Designing an antibody against an Entomomonas cupin protein

An arginine that offers its strand backbone to the antibody's light chain marks this site on the quercetin 2,3-dioxygenase C-terminal cupin domain-containing protein of Entomomonas. All structures and binding effects described here are computed, and would need confirming by experiment.

Target sequence, possibly a single domain: MNHKQISIRGCILCIGNGVEDDTFTNPNKNVGEINHYIFPILGSGSVSNGQKSLLLEEGKLTDLTAFVGNEINYQVAKESEWVAFNSLLERTMNVQIITETPTNLYKNDLEETIFVALKGEVTINEKSLLPFKSGRLFKSNKATIILNENSILAAITFKE

Starting antibody Fv: VH: EVQLVESGGDLVKPGGSLKLSCAASRFTFSRSYTSWVRQTPDKRLEWVATISSKDGSTYYPDSVKGRFTISRDNAKNTLYLQMSSLRSEDTAMYYCARTNSFAELYWGQGTSVTVSS VL: DVVMTQTPLSLPVSLGDQASISCRSSQSVLSSGDMVVTHWYLQKPGQSPKVLMYKDEVDTSGVSDRFSGSGSGTDFTLKISRVEAEDLGVYFCSQESIIWITFGAGTKLELK

This is the structural model for those sequences.
């Protein structure tokens, strides 16, 4: 199975399509405690490290932080799509999944936000993000977020 | 707002030794990989050393390996670079940096080291 | 060792010009399980280098976005759509792991 890795600010995205069993080693083994999440964009499956298993549901973010530093075996349906978020920072990474255009402006007074489109096209303050393109919003700045049909956006922040 | 303040730069003769310090604040120093980066007079940037926050492992490019030692004191939130057998090509502005980057390869103001007869 | 080749080394411009800076890495990313990120830095005269942007990241804060980045694999480009006086200085590309960092030689953006 082929994994594609894409770097964004503070995070490595591991992007894949479901095939047979595969081994994925967390690439940040040398960083302290690292947040690790997985989001099935399409399809479902499971993840295991030989001792612990978690079920993956389409459209649901799953916390894999307890799997850090271990080989991770993914079992996902054929032709499924998924993304794993691997923090590059020794800070708590929070991921918010947005699937509908918000009615209010987005703002975060505590941290800057890294946006990444996971599916479809997302417009943030009139700037277009295509899948796996990222955008930066500085702390306390406001953003108008517009999702096209069947679009998915991740909003990523890091706490000290 | 990460803060890194380098000190200890000086004029030294070839073959000499010098110890640089970097006072770190406003982040969890004990959990951060930290590095030294230098800028030579021709404006080239070179990585010099990294120390792991996880197990204290140290890493160097061949140009300084065996002559430079990076270390840290978590109780004092301080990063060090011990330089020995200094050469004229070690003349540079030395920056400390937090290297587990989210655009947070955050550079201090630097400390100047001149190696000259 | 990863080598970053940056071109051009000097880029004379007039204010208002477009500018383009290229960077090529000698190796594709993530060859040994290390994660690698790519940054662009700007160093203005008398200052330390400052992070300008992560490779192709978009500034969504609603301020000027005259800078844009692109690239994949080993080839990366920074574009400036309309050069202003505050953009003058030395631009560096980098590839950075948690352990090592490698820099391009720099591109001096200067007035003709």
């Amino acid at each position: 199975m082929n994994h594609k890795q894409i770097s964004i600010r503070g995070c490595i995205l591991c992007i894949g399509n479901g095939v047979e069993d595969d081994t994925f080693t967390n690439p940040n083994k040398n960083v302290g405690e690292i947040n690790h999440y997985i989001f099935p964009i399409l399809g479902s499956g499971s993840v295991s490290n030989g001792q612990k298993s978690l079920l993956l549901e389409e459209g649901k973010l799953t916390d894999l932080t307890a799997f850090v530093g271990n080989e991770i075996n993914y079992q996902v349906a054929k032709e499924s799509e998924w993304v794993a978020f691997n923090s590059l920072l020794e800070r708590t990474m929070n991921v918010q999944i947005i699937t509908e255009t918000p009615t209010n402006l987005y703002k975060n007074d505590l941290e800057e936000t890294i946006f990444v489109a996971l599916k479809g096209e997302v417009t943030i303050n009139e700037k277009s993000l295509l899948p796996f393109k990222s955008g930066r919003l500085f702390k306390s700045n406001k953003a108008t977020i517009i999702l096209n049909e069947n679009s998915i956006l991740a909003a990523i922040t890091f706490k000290e | 707002e990460v803060q890194l303040v380098e000190s200890g730069g000086d004029l030294v003769k070839p073959g000499g030794s010098l110890k640089l310090s970097c006072a770190a604040s406003r982040f969890t120093f004990s959990r951060s990989y930290t590095s030294w980066v230098r800028q030579t007079p021709d404006k080239r940037l070179e990585w010099v050393a990294t120390i792991s926050s996880k197990d204290g492992s140290t890493y160097y490019p061949d140009s300084v390996k065996g002559r430079f030692t990076i270390s840290r004191d978590n109780a004092k939130n301080t990063l060090y670079l011990q330089m020995s057998s200094l050469r004229s090509e070690d003349t540079a502005m030395y920056y400390c940096a937090r290297t587990n980057s989210f655009a947070e390869l955050y550079w201090g103001q630097g400390t100047s080291v001149t190696v000259s007869s | 060792d990863v080598v970053m080749t940056q071109t051009p080394l000097s880029l004379p411009v007039s204010l208002g010009d477009q500018a383009s800076i290229s960077c090529r890495s000698s190796q594709s990313v993530l060859s040994s399980g290390d994660m690698v990120v790519t940054h662009w830095y700007l160093q203005k005269p008398g200052q330390s280098p400052k992070v300008l942007m992560y490779k192709d990241e978009v500034d969504t804060s609603g301020v000027s976005d005259r800078f844009s980045g692109s690239g994949s694999g080993t080839d990366f480009t920074l574009k400036i759509s309309r050069v202003e006086a505050e953009d003058l200085g030395v631009y560096f590309c980098s590839q950075e792991s948690i352990i090592w960092i490698t820099f391009g030689a720099g591109t001096k953006l200067e007035l003709k």

Numbering runs sequentially along each chain. The arginine is target Arg136, which pairs with light-chain CDR-L2, while heavy-chain CDR-H3 meets target Arg9, Leu89 and Arg91. Each mutant derives from the best design so far and is compared with it.

The first mutant is heavy-chain p.Arg31Lys + light-chain p.Val58Pro. The arginine grazes target Glu90; the valine contacts target Lys127, Leu129 and Lys133 and pairs its backbone with Ser134 and Arg136. The combination is predicted to be severely damaging, and no reliable complex emerges. Proline lacks an amide hydrogen and may disrupt the pairing, although its effect is not isolated.

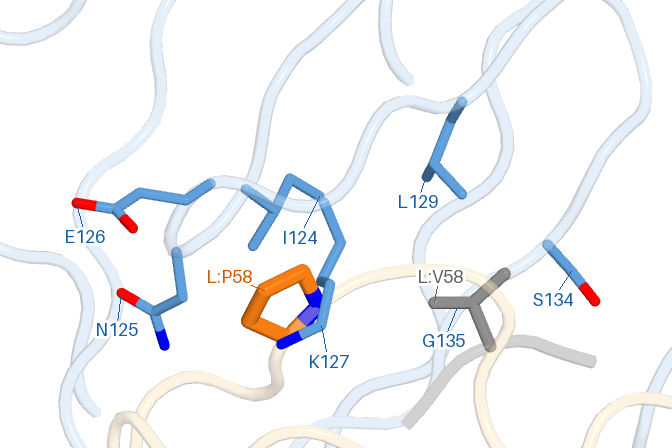
Light-chain p.Val58Pro is overlaid on the earlier pose, old side chain gray and new orange, with target Lys127, Leu129 and Ser134 in blue. These views use one predicted model apiece and draw its polar contacts as dashes; the description keeps to bonds found in a majority of the models.

Heavy-chain p.Phe27Lys + p.Lys54Ser replaces a phenylalanine without persistent target contact and a lysine that brushes target Asn30 and Val31. This is predicted to be damaging. Neither new residue makes substantial contact, and heavy-chain Glu104 loses its salt bridge to target Arg91, suggesting an indirect effect.

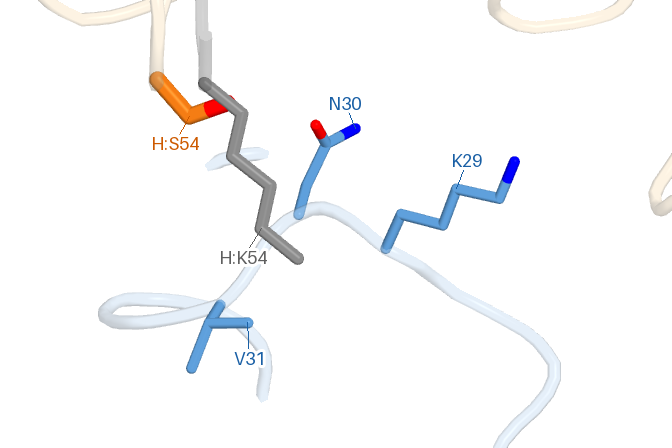
Heavy-chain p.Lys54Ser is shown with target Lys29, Asn30 and Val31.

In heavy-chain p.Phe102Trp + light-chain p.Thr60Glu, the original phenylalanine rests on target Gly10 and Leu89, while the threonine contacts target Ile124 and Gly135 and hydrogen-bonds to Asn125 and Arg136. The prediction is strongly damaging, and the antibody cannot be placed with confidence. A charge beside the target isoleucine, the bulkier indole, or both may be responsible.

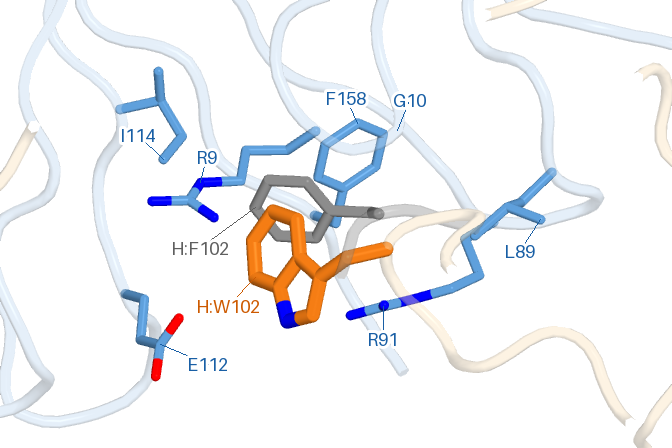
Heavy-chain p.Phe102Trp appears among target Arg9, Gly10, Leu89 and Phe158.

Heavy-chain p.Ala103Met + light-chain p.Met35Pro + p.Val58Ile alters an alanine against target Arg9, a methionine spanning target Ile12, Pro27, Asn28, Asn86 and Leu88, and the backbone-paired valine. These substitutions are predicted to be tolerated without benefit, so the starting design stands. Heavy-chain Met103 adds target Leu88 and Leu89, whereas light-chain Pro35 keeps only Ile12 and Leu88, so gains and losses may cancel. Light-chain Ile58, branched like valine, preserves the pairing.

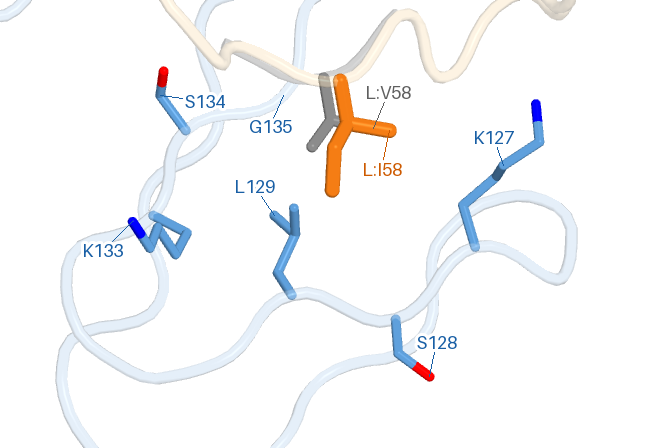
Light-chain p.Val58Ile is drawn beside target Lys127, Leu129 and Ser134.

Heavy-chain p.Thr99Leu + light-chain p.Thr60Phe exchanges a threonine without stable target contact and the threonine beside target Ile124. The pair is predicted to be advantageous and is carried forward. Light-chain Phe60 keeps the hydrogen bonds of its backbone and extends its packing to target Phe115, Lys127, Leu129 and Arg136. The ring probably fills a hydrophobic recess too large for threonine. Heavy-chain Leu99 makes no steady contact but could contribute indirectly, since heavy-chain Glu104 switches its salt bridge from target Arg91 to Arg9.

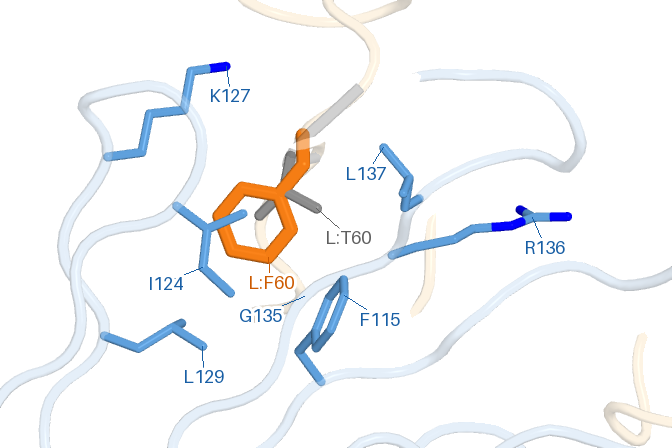
Light-chain p.Thr60Phe is shown with target Phe115, Ile124, Leu129 and Arg136.

The next mutant is heavy-chain p.Ser52Thr + p.Phe102Leu + light-chain p.Asp34His. Only the phenylalanine consistently touches the target, now at Arg9, Glu112 and Phe158. Predicted to be advantageous, this becomes the best design so far. Heavy-chain Leu102 retains those partners, adds target Ile114 and hydrogen-bonds through its backbone to target Arg9, while heavy-chain Arg98 gains a salt bridge to target Glu160. The smaller side chain may seat the loop better, though the other substitutions, still without steady contacts, may also matter.

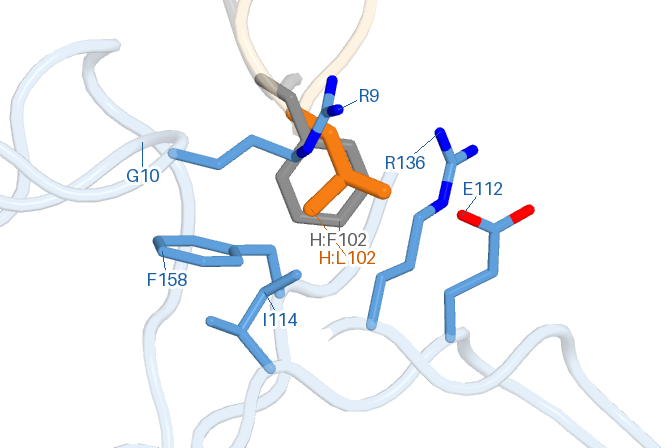
Heavy-chain p.Phe102Leu appears with target Arg9, Glu112, Ile114 and Phe158.

Heavy-chain p.Leu102Glu + p.Glu104Tyr replaces that leucine and a glutamate bridging target Arg9 and Arg136. Its predicted effect is severely damaging. The new glutamate pairs with target Arg91 but lies near the like-charged Glu160, and the tyrosine only skims target Arg9. Surrendering both the leucine's packing and the glutamate's salt bridges is the likely cost.

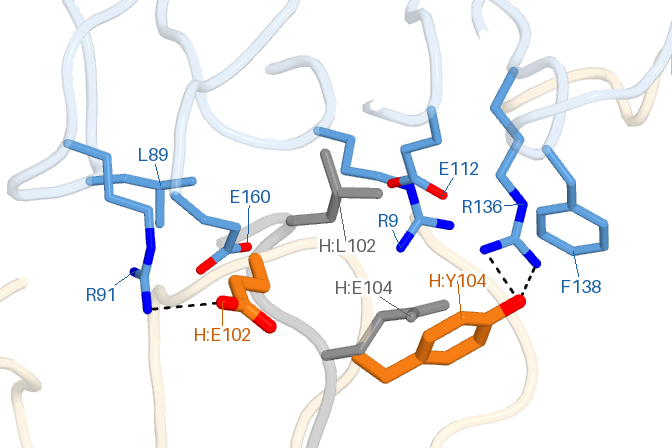
Heavy-chain p.Leu102Glu + p.Glu104Tyr is drawn with target Arg9, Arg91, Arg136 and Glu160.

Light-chain p.Val58Pro + p.Ile98Val changes the valine paired with target Ser134 and Arg136 and an isoleucine lying on target Leu89. The mutant is predicted to be highly damaging. Light-chain Val98 keeps its contact, but light-chain Pro58 loses the backbone bond to target Ser134 and the packing against Lys127 and Leu129. This supports the inference that the position needs an amide hydrogen, which valine and isoleucine both supply.

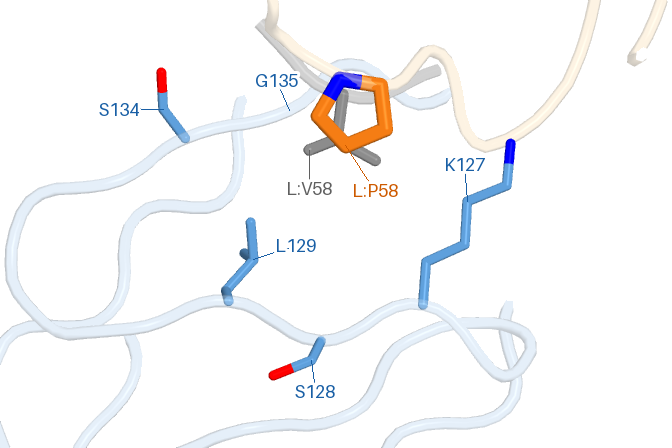
Light-chain p.Val58Pro is shown beside target Lys127, Ser134 and Gly135.

In heavy-chain p.Lys54Tyr + light-chain p.His39Tyr + p.Ser61Trp, the outgoing lysine and histidine lightly touch target Glu90 and Arg9, respectively, and the serine hydrogen-bonds to target Phe138 and Asn141. Together they are predicted to be strongly damaging. Heavy-chain Tyr54 gains packing on target Val31, Gly32 and Glu90, but light-chain Trp61 lies against the serine's partners without hydrogen-bonding to them. Loss of the small hydroxyl side chain may outweigh the added surface.

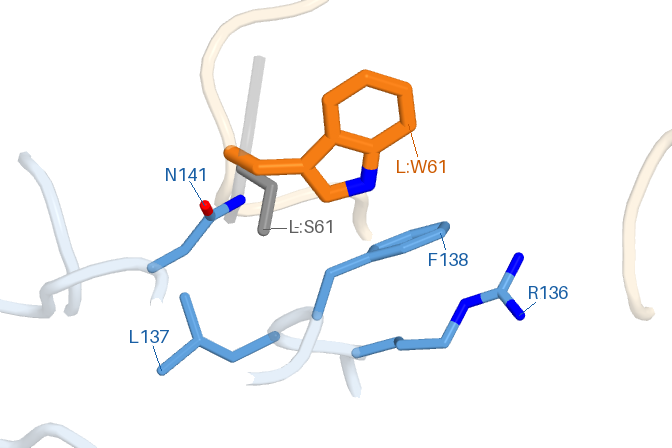
Light-chain p.Ser61Trp appears with target Phe138 and Asn141.

Heavy-chain p.Leu102Gly + light-chain p.Phe60Pro substitutes the leucine against target Ile114 and Phe158 and the ring against target Phe115 and Ile124. A severely damaging effect is predicted, with no dependable binding geometry. Both changes remove hydrophobic bulk and alter backbone flexibility, so either could be the cause.

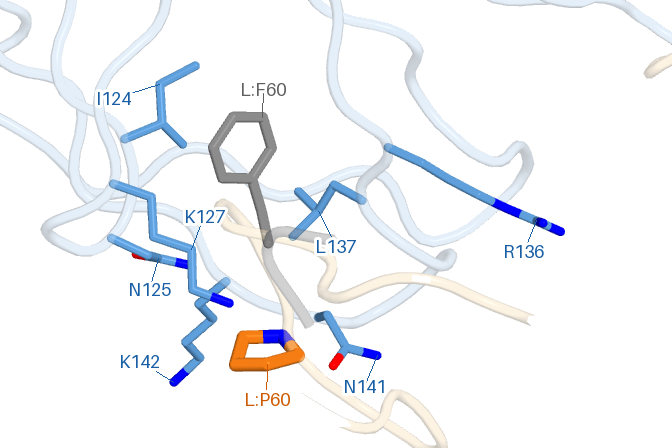
Light-chain p.Phe60Pro is overlaid on the earlier pose near target Ile124, Asn125 and Arg136.

Heavy-chain p.Arg31Trp + p.Ser53His + light-chain p.Glu57Tyr replaces an arginine near target Arg91, a serine grazing target Glu90 and a glutamate salt-bridged to target Arg9. The set is predicted to be highly damaging. Neither new heavy-chain residue holds a contact. The tyrosine lies against target Arg9, Ser134 and Arg136 but offers no negative charge, and heavy-chain Leu102 loses its bond to Arg9. A disturbed network around that arginine is a plausible explanation.

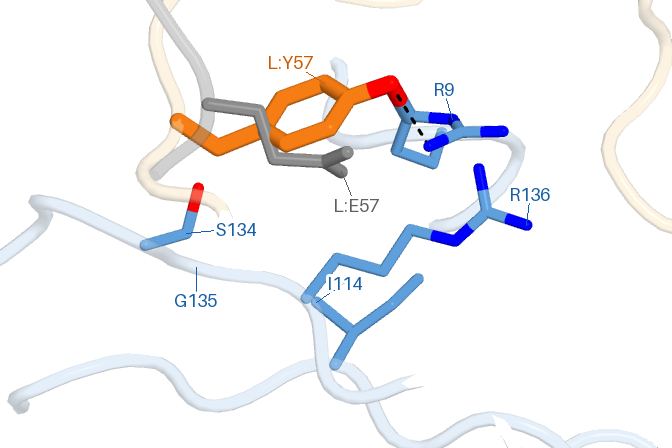
Light-chain p.Glu57Tyr is drawn with target Arg9, Ser134 and Arg136.

Light-chain p.Ser32Lys + p.Phe60Pro changes a serine at the edge of target Pro27 and the ring in the recess. This combination is predicted to be severely damaging. The lysine finds no lasting partner, while the proline loses target Phe115, Lys127 and Leu129 and the backbone bond to Arg136. Because the serine made so little contact, the proline is the likelier cause.

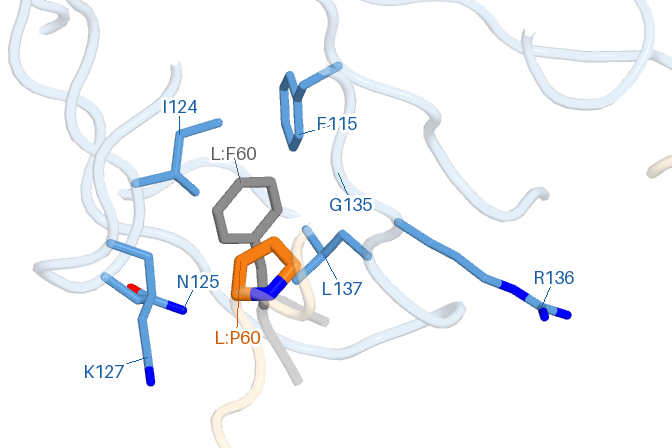
Light-chain p.Phe60Pro is shown with target Phe115, Ile124 and Arg136.

Light-chain p.Val37Asp + p.Phe60Tyr alters a valine brushing target Ser7 and the same ring. The pair is predicted to be advantageous and is retained. The tyrosine preserves the backbone bonds and the packing, except with target Leu129, while the aspartate remains marginal. Light-chain Met35 gains a backbone bond to target Ser7 and light-chain Val36 reaches target Arg9, although heavy-chain CDR-H3 loses some packing. CDR-L1 may settle more favorably, but the contacts do not clearly explain the gain.

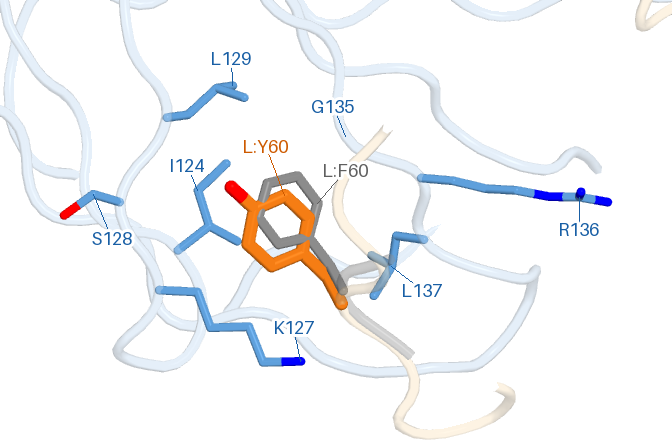
Light-chain p.Phe60Tyr appears among target Ile124, Lys127, Leu129 and Arg136.

In light-chain p.Ser31Asp + p.His34Arg, the original serine skims target Gln5, and the histidine target Asn30 and Leu88. The change is predicted to be tolerated but neutral, and is not kept. Neither new residue engages the target steadily, consistent with peripheral positions, although light-chain Val36 loses its bond to target Ser7.

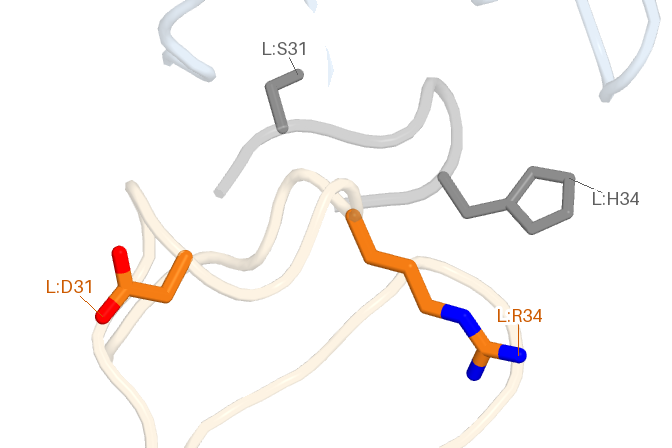
Light-chain p.Ser31Asp + p.His34Arg is shown with the old binder overlaid on the new pose and no target residue close enough to draw.

The best design overall carries heavy-chain p.Ser52Thr + p.Thr99Leu + p.Phe102Leu and light-chain p.Asp34His + p.Val37Asp + p.Thr60Tyr. Together these are predicted to be strongly advantageous relative to the start, with a confidently modelled interface.

Final sequence: VH: EVQLVESGGDLVKPGGSLKLSCAASRFTFSRSYTSWVRQTPDKRLEWVATITSKDGSTYYPDSVKGRFTISRDNAKNTLYLQMSSLRSEDTAMYYCARLNSLAELYWGQGTSVTVSS VL: DVVMTQTPLSLPVSLGDQASISCRSSQSVLSSGHMVDTHWYLQKPGQSPKVLMYKDEVDYSGVSDRFSGSGSGTDFTLKISRVEAEDLGVYFCSQESIIWITFGAGTKLELK

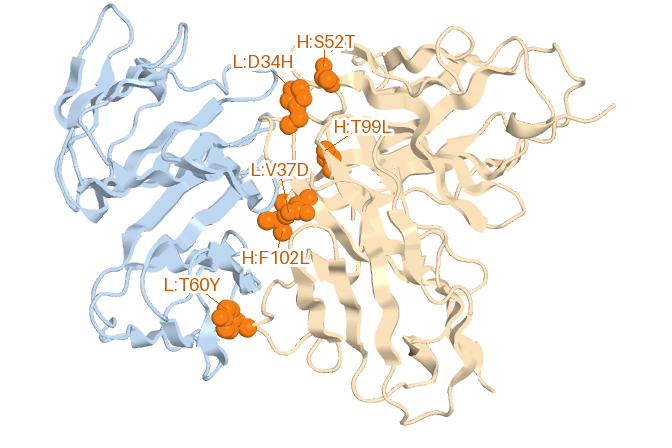
The final complex shows the target in pale blue, the antibody in pale orange and the substituted side chains as orange spheres.

The predictions favor a binder whose CDR-L2 pairs with the target backbone at Ser134 and Arg136. In the light chain, this means valine or isoleucine at position 58, phenylalanine or tyrosine at 60 against target Phe115 and Ile124, and probably a small hydrogen-bonding residue at 61. They also favor leucine at heavy-chain 102 beside target Ile114, glutamates at light-chain 57 and heavy-chain 104 around target Arg9, and heavy-chain Arg98 opposite target Glu160. The changes to avoid appear to be proline in the paired segment, glutamate at light-chain 60 or heavy-chain 102, and aromatic replacements for the bridging glutamates or light-chain Ser61. Because every mutant combines substitutions, these preferences for individual positions remain inferences.